Q: The target is the core-binding domain of the tyrosine recombinase XerC from Corynebacterium glutamicum: SKLHTLIDDFCEHLDLVVGRSAATIRGYRSDLYAMADTIEDIDNFSLPTLRQWLGIAVDEGKSRATLARRTASVKAFSSWAQ

The starting antibody Fv is: VH: QVQLQESGPGLVKPSETLSLTCTVSGFSISGAALHWVRQAPGKGLEWLGVIDNYGLILYNTPFTSRLTISVDTSKNQFSLKLSSVTAADTAVYYCARERKEEGFHWGQGTLVTVSS VL: EIVLTQSPDFQSVTPKEKVTITCRASQSVSSYLHWYQQKPDQSPKLLIKHASTLLSGIPSRFSGSGSGTDFTLTINSLEAEDAATYYCQQVFISPLTFGQGTKLEIK

Here is the predicted structure of the unmutated complex.
């Protein structure tokens, strides 16, 4: 999708411009792909939708570390996309 | 020359904690992404988790409640603890170093048997 | 989680013949796929990184191809020492996953 393409571009930015580790980039990609699978369309990329997506993770019993990483991933991606 | 050596008890009783150490030579552990992988006898490879050179720790989902990965930079070691083990945790445990996405450099592996 | 499905699970092969092993990913992993060889009682050995890049010291009879979801490891003119189990691994997305393995035996 268009959102998956943007996520791939962001991961390339993390690799080539920022210089983040492979493990970090794979973690961000995992989080952002999970978000993209829920949202499906970049037009749905909004703060309310992201809060709903994080709420789903809480309801599914995801760990605090997972929730914190997902929040960090979404914030980093949003900042880059602007 | 980079070498990784797993060590720990070969026998662990059910319900106890499996504890392993990977000692790294030829490279500083503080500059590495380090993984644990296991292989049950006659079975395939199962990724357990990673700690990277920035301190990020990721665990495979089935293990998030039982697995702890940690480092001791003064000893150039990283460790695995797996709590509440059962016979299903019997496996050869490998530590591995990863440079970027260029694949794993594997340790020798150590067999851990979970038995009464 | 990305599931990697290898084919075949097992193959008995005559020396000097061509062997083809496939790995299919449940979703795209781009070219972030590696191939390992594992002999009995040994740790896995990296053969090919990033789908097609042969590691230094690995015989040229080994090659890899593919991207996205469909990947192939090829052994041109099989040697006796190639009897082993072969695994694909994706490193695109966490958790890292391996194929179930393909065991090659010599006839």
């Amino acid at each position: 999708s268009k959102l998956h393409t943007l996520i791939d571009d962001f991961c390339e930015h993390l690799d080539l411009v920022v210089g983040r580790s492979a493990a970090t980039i794979r973690g961000y990609r995992s989080d952002l792909y999970a978000m993209a699978d829920t949202i499906e369309d970049i037009d749905n990329f909004s703060l309310p939708t992201l809060r709903q997506w994080l709420g789903i993770a809480v309801d599914e019993g995801k760990s605090r570390a997972t929730l914190a990483r997902r929040t960090a991933s979404v914030k980093a991606f949003s900042s880059w996309a602007q | 020359q980079v070498q990784l050596q797993e060590s720990g008890p070969g026998l662990v009783k059910p319900s106890e904690t499996l504890s392993l150490t990977c000692t790294v030579s030829g490279f500083s552990i503080s500059g590495a992404a380090l993984h644990w992988v296991r292989q049950a006898p006659g079975k395939g490879l199962e990724w357990l988790g990673v700690i990277d050179n920035y301190g990020l720790i990721l665990y495979n989902t089935p293990f998030t409640s039982r697995l702890t990965i940690s480092v001791d930079t003064s000893k150039n070691q990283f460790s695995l603890k797996l709590s509440s083990v059962t016979a299903a945790d019997t496996a050869v445990y490998y530590c591995a170093r990863e440079r970027k996405e260029e694949g794993f450099h594997w340790g020798q592996g150590t067999l851990v048997t979970v038995s009464s | 989680e990305i599931v990697l499905t290898q084919s075949p699970d097992f193959q008995s092969v005559t020396p000097k013949e061509k062997v083809t092993i496939t790995c299919r990913a449940s979703q795209s992993v781009s070219s972030y796929l590696h191939w390992y060889q594992q002999k009995p009682d040994q740790s896995p050995k990296l053969l090919i990184k990033h789908a097609s890049t042969l590691l230094s010291g690995i015989p040229s009879r080994f090659s890899g191809s593919g991207s996205g979801t469909d990947f192939t490891l090829t052994i041109n003119s099989l040697e006796a020492e190639d009897a082993a189990t072969y695994y694909c691994q994706q490193v695109f997305i966490s958790p890292l996953t391996f194929g179930q393995g393909t065991k090659l035996e010599i006839k």

How does it sit?

A: Numbering runs sequentially along each chain; binder residues carry HC (heavy chain) or LC (light chain), and unprefixed residues are the target's. CDR-H2 lies against Ser21, Ala23, Thr24 and Arg69. In CDR-H3, HC Glu98 forms a salt bridge with Arg26, and HC Lys100 another with Asp15. CDR-L3 covers the helical residues Arg26, Arg29, Ser30 and Tyr33. All structures and outcomes here are computed predictions, untested by experiment.

Q: HC Val50 touches Ala23, while LC Ile93 rests on Arg29, Ser30 and Tyr33. What do HC p.Val50Leu and LC p.Ile93Leu do?

A: Computed binding goes up, and this candidate becomes the working design. Both leucines keep the same partners, so one or both may simply fit better.

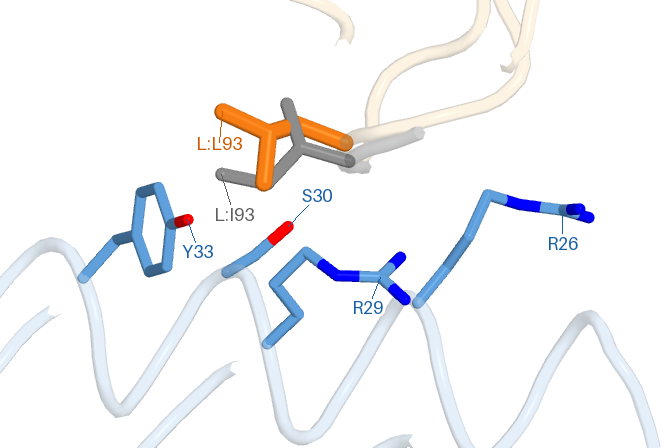
LC p.Ile93Leu is shown with the old side chain gray, the new orange, and target Arg26, Arg29, Ser30 and Tyr33 blue. Here and below, any dashes link polar atoms that lie close in one sampled model; the text goes by what most predictions agree on, which may be fewer bonds.

Q: What about HC p.Glu98Leu and HC p.Lys100Trp, at the bridges to Arg26 and Asp15?

A: Computed binding goes down sharply. No reliable pose emerges, plausibly because both charge pairs are gone.

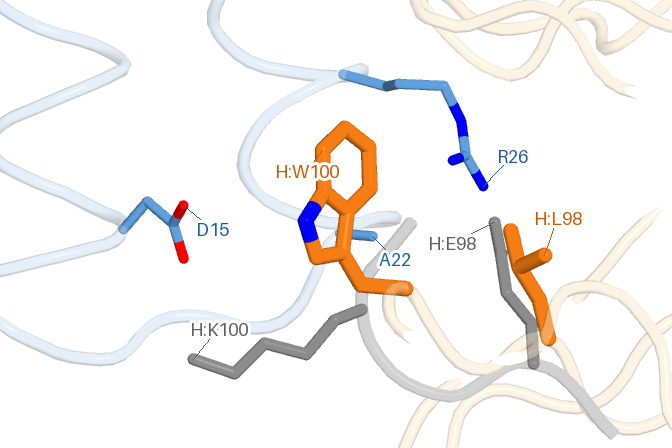
HC p.Glu98Leu and HC p.Lys100Trp are overlaid on the earlier pose near Asp15 and Arg26.

Q: HC Tyr54 now leans on Arg20, and LC Tyr32 in CDR-L1 grazes Arg29. How do HC p.Tyr54Glu and LC p.Tyr32Phe fare?

A: Both carry forward, as computed binding goes up. HC Glu54 bridges to Arg20 in the target's loop and hydrogen-bonds to Ser21 and Thr24, while LC Phe32 stays peripheral. The new charge pair may explain the gain, though neither mutation is isolated.

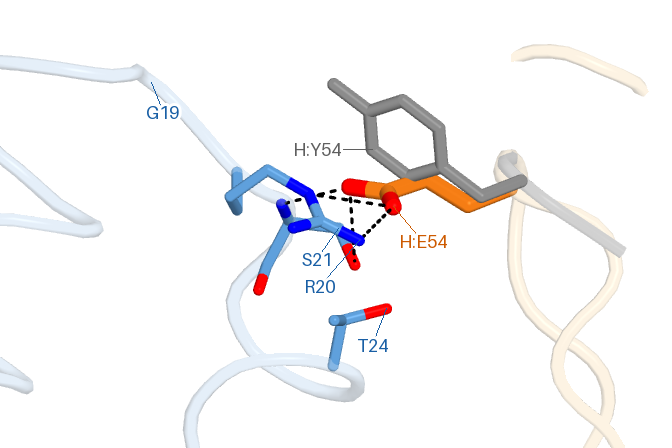
HC p.Tyr54Glu appears beside Arg20, Ser21 and Thr24.

Q: LC Phe92 and LC Leu93 both cover Arg29 and Tyr33. What follows from LC p.Phe92Leu with LC p.Leu93His?

A: Computed binding goes down. LC Leu92 loses a backbone hydrogen bond to Arg29, and LC His93 bonds to Ser30 but leaves Arg29 and Tyr33. The polar contact seems a poor trade.

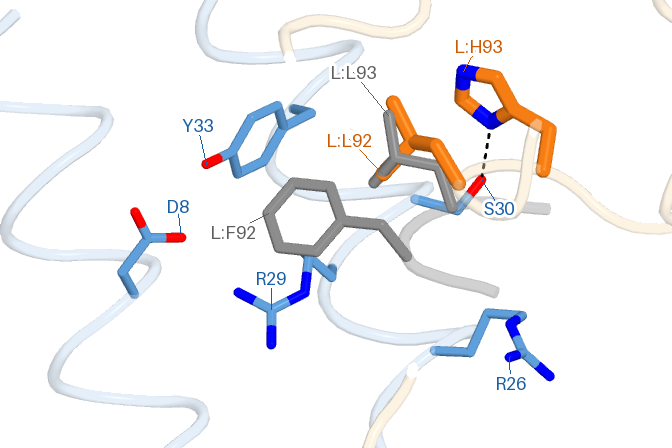
LC p.Phe92Leu and LC p.Leu93His are drawn with Arg29, Ser30 and Tyr33.

Q: And HC p.Lys100Asn with LC p.Leu93Val, changing the Asp15 bridge and that same helix contact?

A: Here computed binding goes down steeply. HC Asn100 only brushes Ala22, and LC Val93 misses Tyr33. Shorter reach at either site could be responsible.

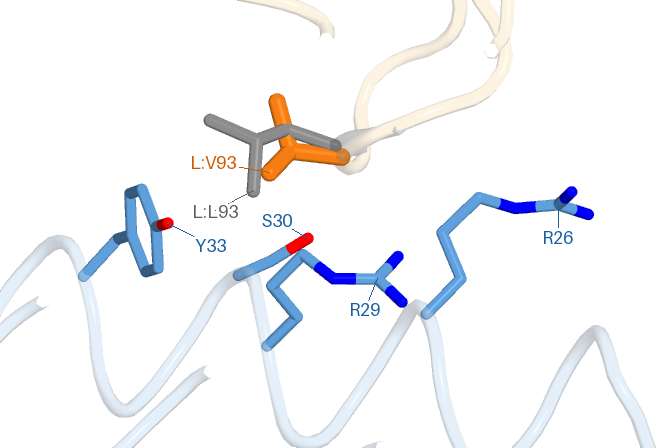
LC p.Leu93Val is shown near Arg29, Ser30 and Tyr33.

Q: In CDR-H2, HC Leu50 contacts Ala23 and HC Asn53 skims Ser21. What of HC p.Leu50Tyr with HC p.Asn53Leu?

A: Computed binding is about level, so the working design stays. Neither new residue makes much contact. HC Asp52 exchanges its hydrogen bonds for a bridge to Arg69, perhaps an even trade.

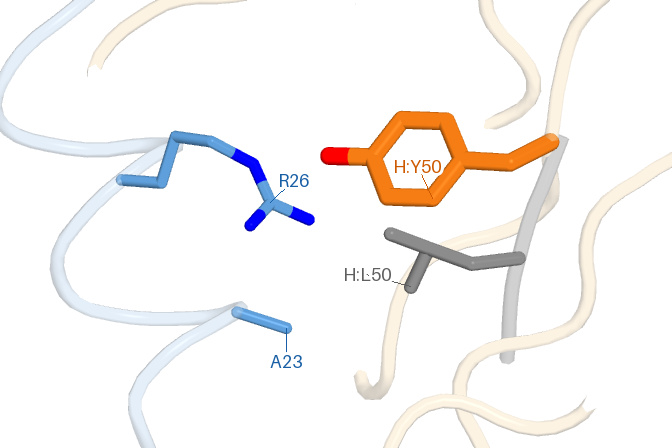
HC p.Leu50Tyr appears with Ala23 and Arg26.

Q: HC Ala33 in CDR-H1 hardly reaches Ala23. Suppose HC p.Ala33Val accompanies HC p.Lys100Met at the Asp15 bridge?

A: Computed binding holds roughly steady, and neither is kept. HC Val33 settles against Ala23 and HC Met100 against Ala22. Either the bridge is dispensable or nonpolar packing compensates.

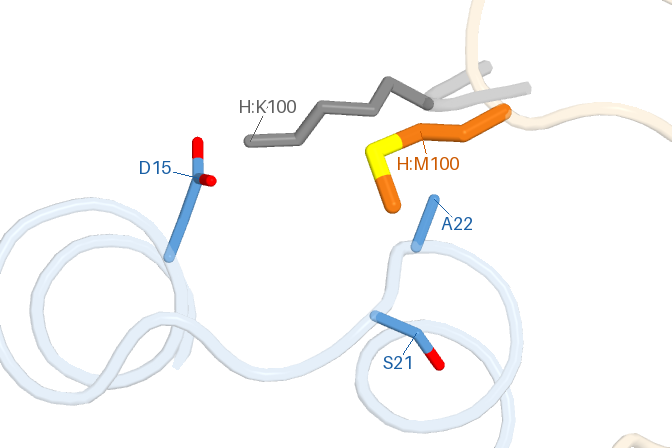
HC p.Lys100Met is drawn with Asp15, Ser21 and Ala22.

Q: The backbone of LC Ser94 bonds to Ser30. What does LC p.Ser94Asp do alongside HC p.Leu50Val, at the Ala23 contact?

A: Computed binding goes up, making this the working design. LC Asp94 keeps the backbone bond and adds a salt bridge to Arg26, while HC Val50 has no stable contact. A second carboxylate plausibly suits that arginine.

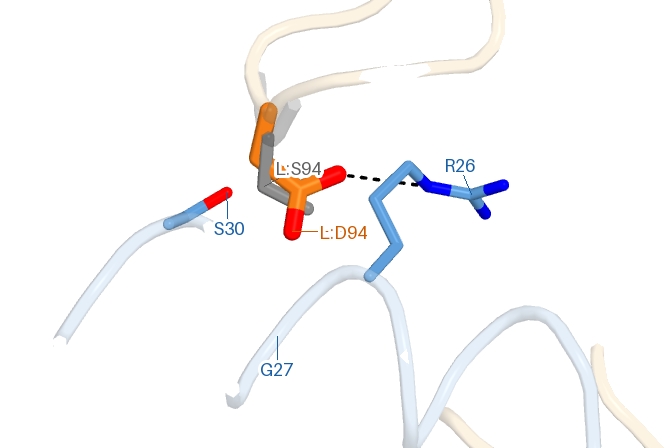
LC p.Ser94Asp sits beside Arg26, Gly27 and Ser30.

Q: How about HC p.Glu98Tyr and LC p.Leu93Tyr, at the Arg26 bridge and the patch around Tyr33?

A: Computed binding goes far down, with no dependable pose. Lost charge or added bulk might be the cause.

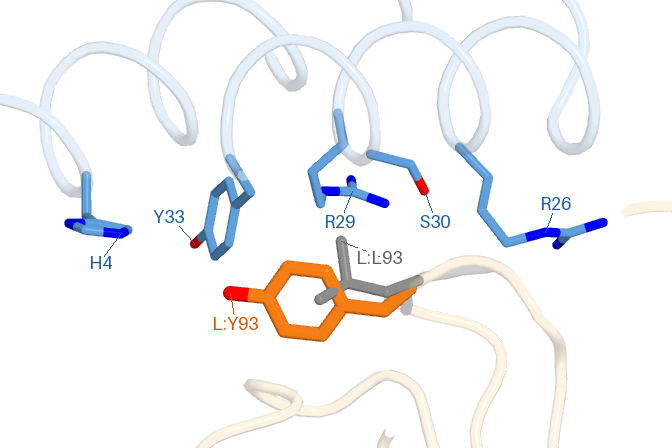
LC p.Leu93Tyr is overlaid on the earlier pose near Arg29, Ser30 and Tyr33.

Q: HC Asn53 now hydrogen-bonds to Ser21. What if HC p.Asn53Ser joins HC p.Glu98Leu, opposite Arg26?

A: Again computed binding goes down heavily, and the placement is uncertain. Removing the HC Glu98 charge is the common thread in these unsettled poses.

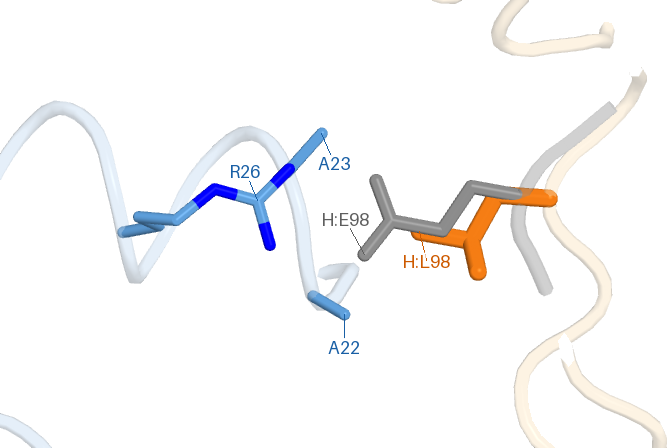
HC p.Glu98Leu is laid onto the earlier pose beside Ala22, Ala23 and Arg26.

Q: LC Leu96 lies against Arg26, and HC Ala33 just grazes Ala23. What comes of LC p.Leu96His with HC p.Ala33Ile?

A: Computed binding goes down a long way. LC His96 hydrogen-bonds to Arg26 and HC Ile33 meets Ala23, but backbone bonds linking LC Val91 to Arg26 and HC Lys100 to Arg20 disappear. The new side chains may displace their neighbours.

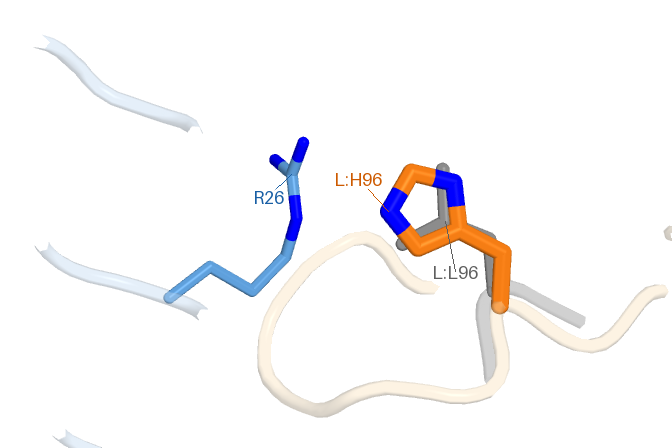
LC p.Leu96His is shown with Arg26.

Q: And HC p.Lys100Ser with LC p.Asp94Tyr, where the old residues bridge to Asp15 and Arg26?

A: Computed binding barely moves, and the working design stands. HC Ser100 makes little contact, but LC Tyr94 spreads over Arg26, Gly27 and Ser30, hydrogen-bonding to Arg26 and the Ala23 backbone. That may offset the lost bridges.

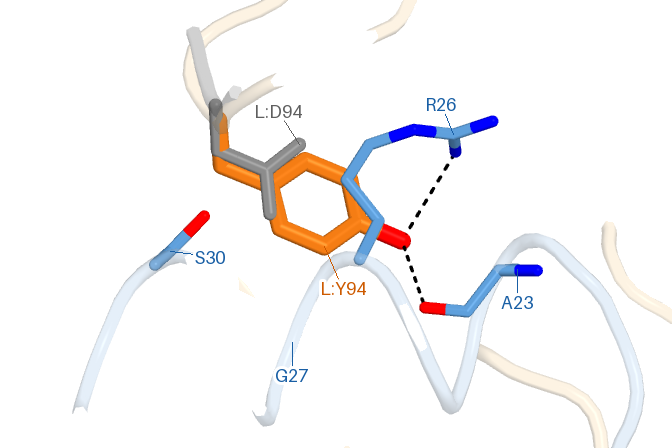
LC p.Asp94Tyr appears among Ala23, Arg26, Gly27 and Ser30.

Q: What about HC p.Glu98Asp at the Arg26 bridge, with LC p.Leu93Phe over Arg29, Ser30 and Tyr33?

A: Computed binding goes down markedly. The bridge survives, but LC Phe93 misses Ser30, LC Phe92 leaves Tyr33 and LC Val91 loses its Arg26 bond. A shorter acid or bulkier ring could shift CDR-L3.

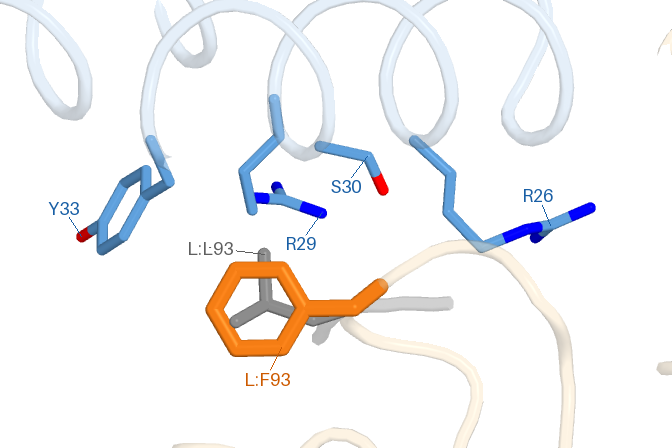
LC p.Leu93Phe is drawn with Arg26, Arg29, Ser30 and Tyr33.

Q: HC Lys100 touches Asp15 and Arg20 through Ala22. How does HC p.Lys100His fare with LC p.Leu93Tyr on the Tyr33 patch?

A: With this pair, computed binding goes down. HC His100 hydrogen-bonds to Asp15 in place of the bridge, and LC Tyr93 loses Arg29. Since other candidates tolerate losing the lysine, leucine's replacement is the likelier cause.

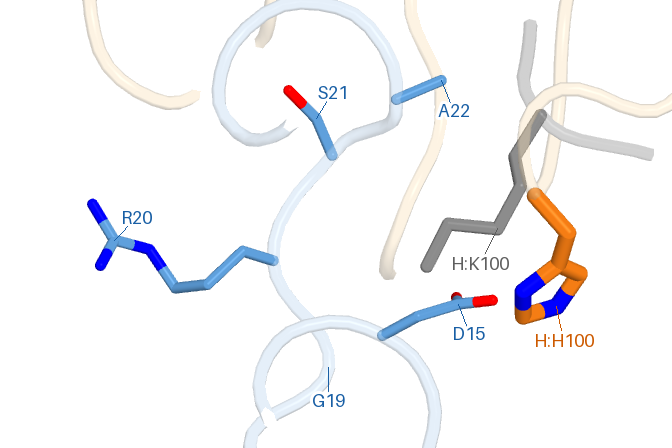
HC p.Lys100His is shown near Asp15, Arg20, Ser21 and Ala22.

Q: HC Glu54 pairs with Arg20, and the LC Val91 backbone bonds to Arg26. What do HC p.Glu54Trp and LC p.Val91Gln give?

A: Computed binding goes down. HC Trp54 lies on Tyr28, Arg69 and Ala72 instead, LC Gln91 scarcely touches the target, and the Asp15 bridge breaks. The new packing apparently cannot repay those polar losses.

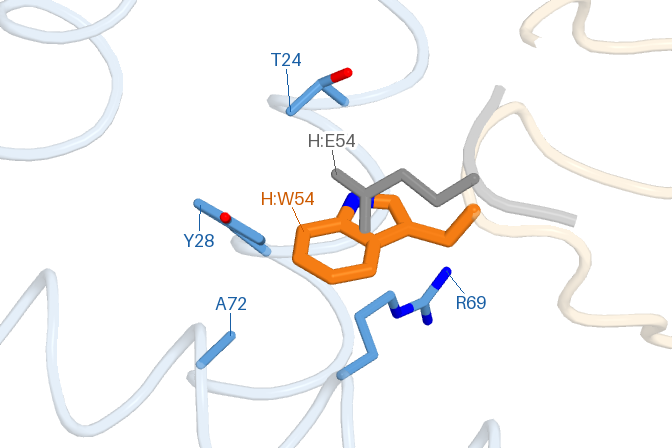
HC p.Glu54Trp appears near Tyr28, Arg69 and Ala72, with the old binder laid onto the new pose.

Q: What of LC p.Phe32Tyr, at the fringe of Arg29, with LC p.Asp94Asn, at an Arg26 bridge?

A: Computed binding is essentially unchanged, so neither is adopted. LC Tyr32 remains marginal, and LC Asn94 hydrogen-bonds to Arg26, suggesting that a neutral partner can serve here.

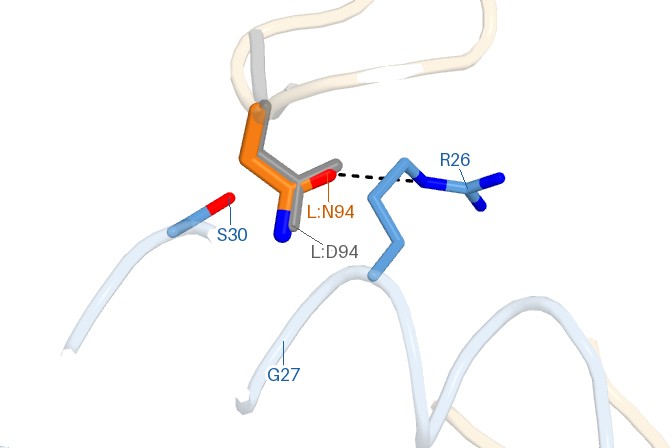
LC p.Asp94Asn sits beside Arg26, Gly27 and Ser30.

Q: And HC p.Glu98Leu with LC p.Leu93Asp, changing the other Arg26 bridge and the Tyr33 patch?

A: Computed binding goes down sharply. Without a trustworthy pose, contacts cannot explain it, though it matches the other candidates lacking that heavy-chain acid.

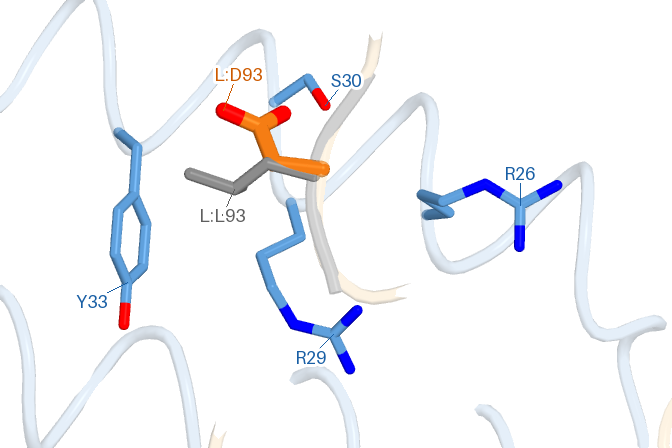
LC p.Leu93Asp is overlaid on the earlier pose near Arg29, Ser30 and Tyr33.

Q: What happens with HC p.Asn53Asp at the Ser21 contact, plus LC p.Leu93Ser on that patch?

A: Computed binding goes down by a wide margin. HC Asp53 bonds to Ser21 and Thr24, whereas LC Ser93 hardly reaches the helix, so lost packing is the likelier reason.

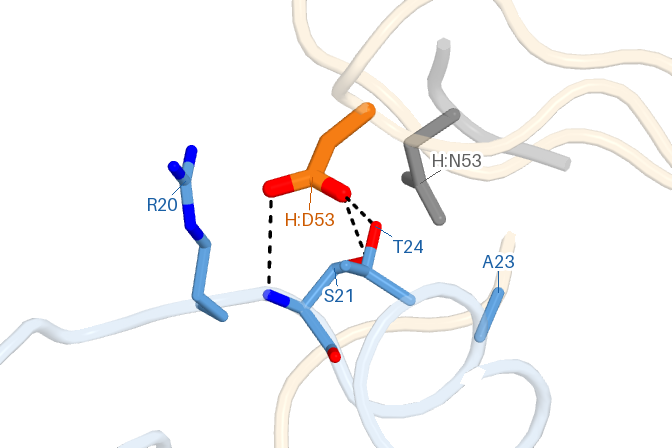
HC p.Asn53Asp is drawn with Arg20, Ser21, Ala23 and Thr24.

Q: Which candidate ranks best overall?

A: The one carrying HC p.Tyr54Glu, LC p.Tyr32Phe, LC p.Ile93Leu and LC p.Ser94Asp, with HC position 50 back at valine. Its modelled interface is confident, and its computed binding is far above the start's.

Its sequence is: VH: QVQLQESGPGLVKPSETLSLTCTVSGFSISGAALHWVRQAPGKGLEWLGVIDNEGLILYNTPFTSRLTISVDTSKNQFSLKLSSVTAADTAVYYCARERKEEGFHWGQGTLVTVSS VL: EIVLTQSPDFQSVTPKEKVTITCRASQSVSSFLHWYQQKPDQSPKLLIKHASTLLSGIPSRFSGSGSGTDFTLTINSLEAEDAATYYCQQVFLDPLTFGQGTKLEIK

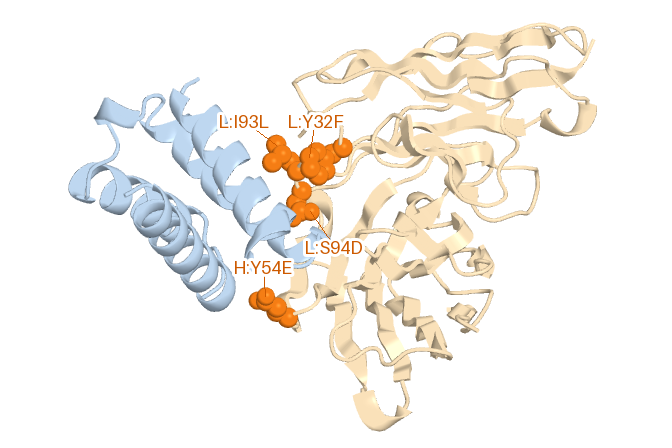
The whole complex shows the target pale blue, the binder pale orange, and side chains differing from the start as orange spheres.

Q: What does this target want from a binder?

A: Mutations come in pairs, so individual roles are inferred. The predictions favor acids facing the target's arginines, above all HC Glu98 at Arg26, and also HC Glu54 at Arg20. LC position 94 suits a side chain that bonds to Arg26, whether aspartate, asparagine or tyrosine. Along the helix, they favor nonpolar packing from LC Phe92, LC Leu93 and LC Leu96. HC Lys100 pairs with Asp15 but looks replaceable when other contacts grow, and HC position 50 and LC position 32 seem tolerant.

They disfavor removing or shortening HC Glu98, putting smaller, polar or aromatic residues in place of LC Leu93, and gaining contacts at the expense of CDR-L3's backbone hydrogen bonds.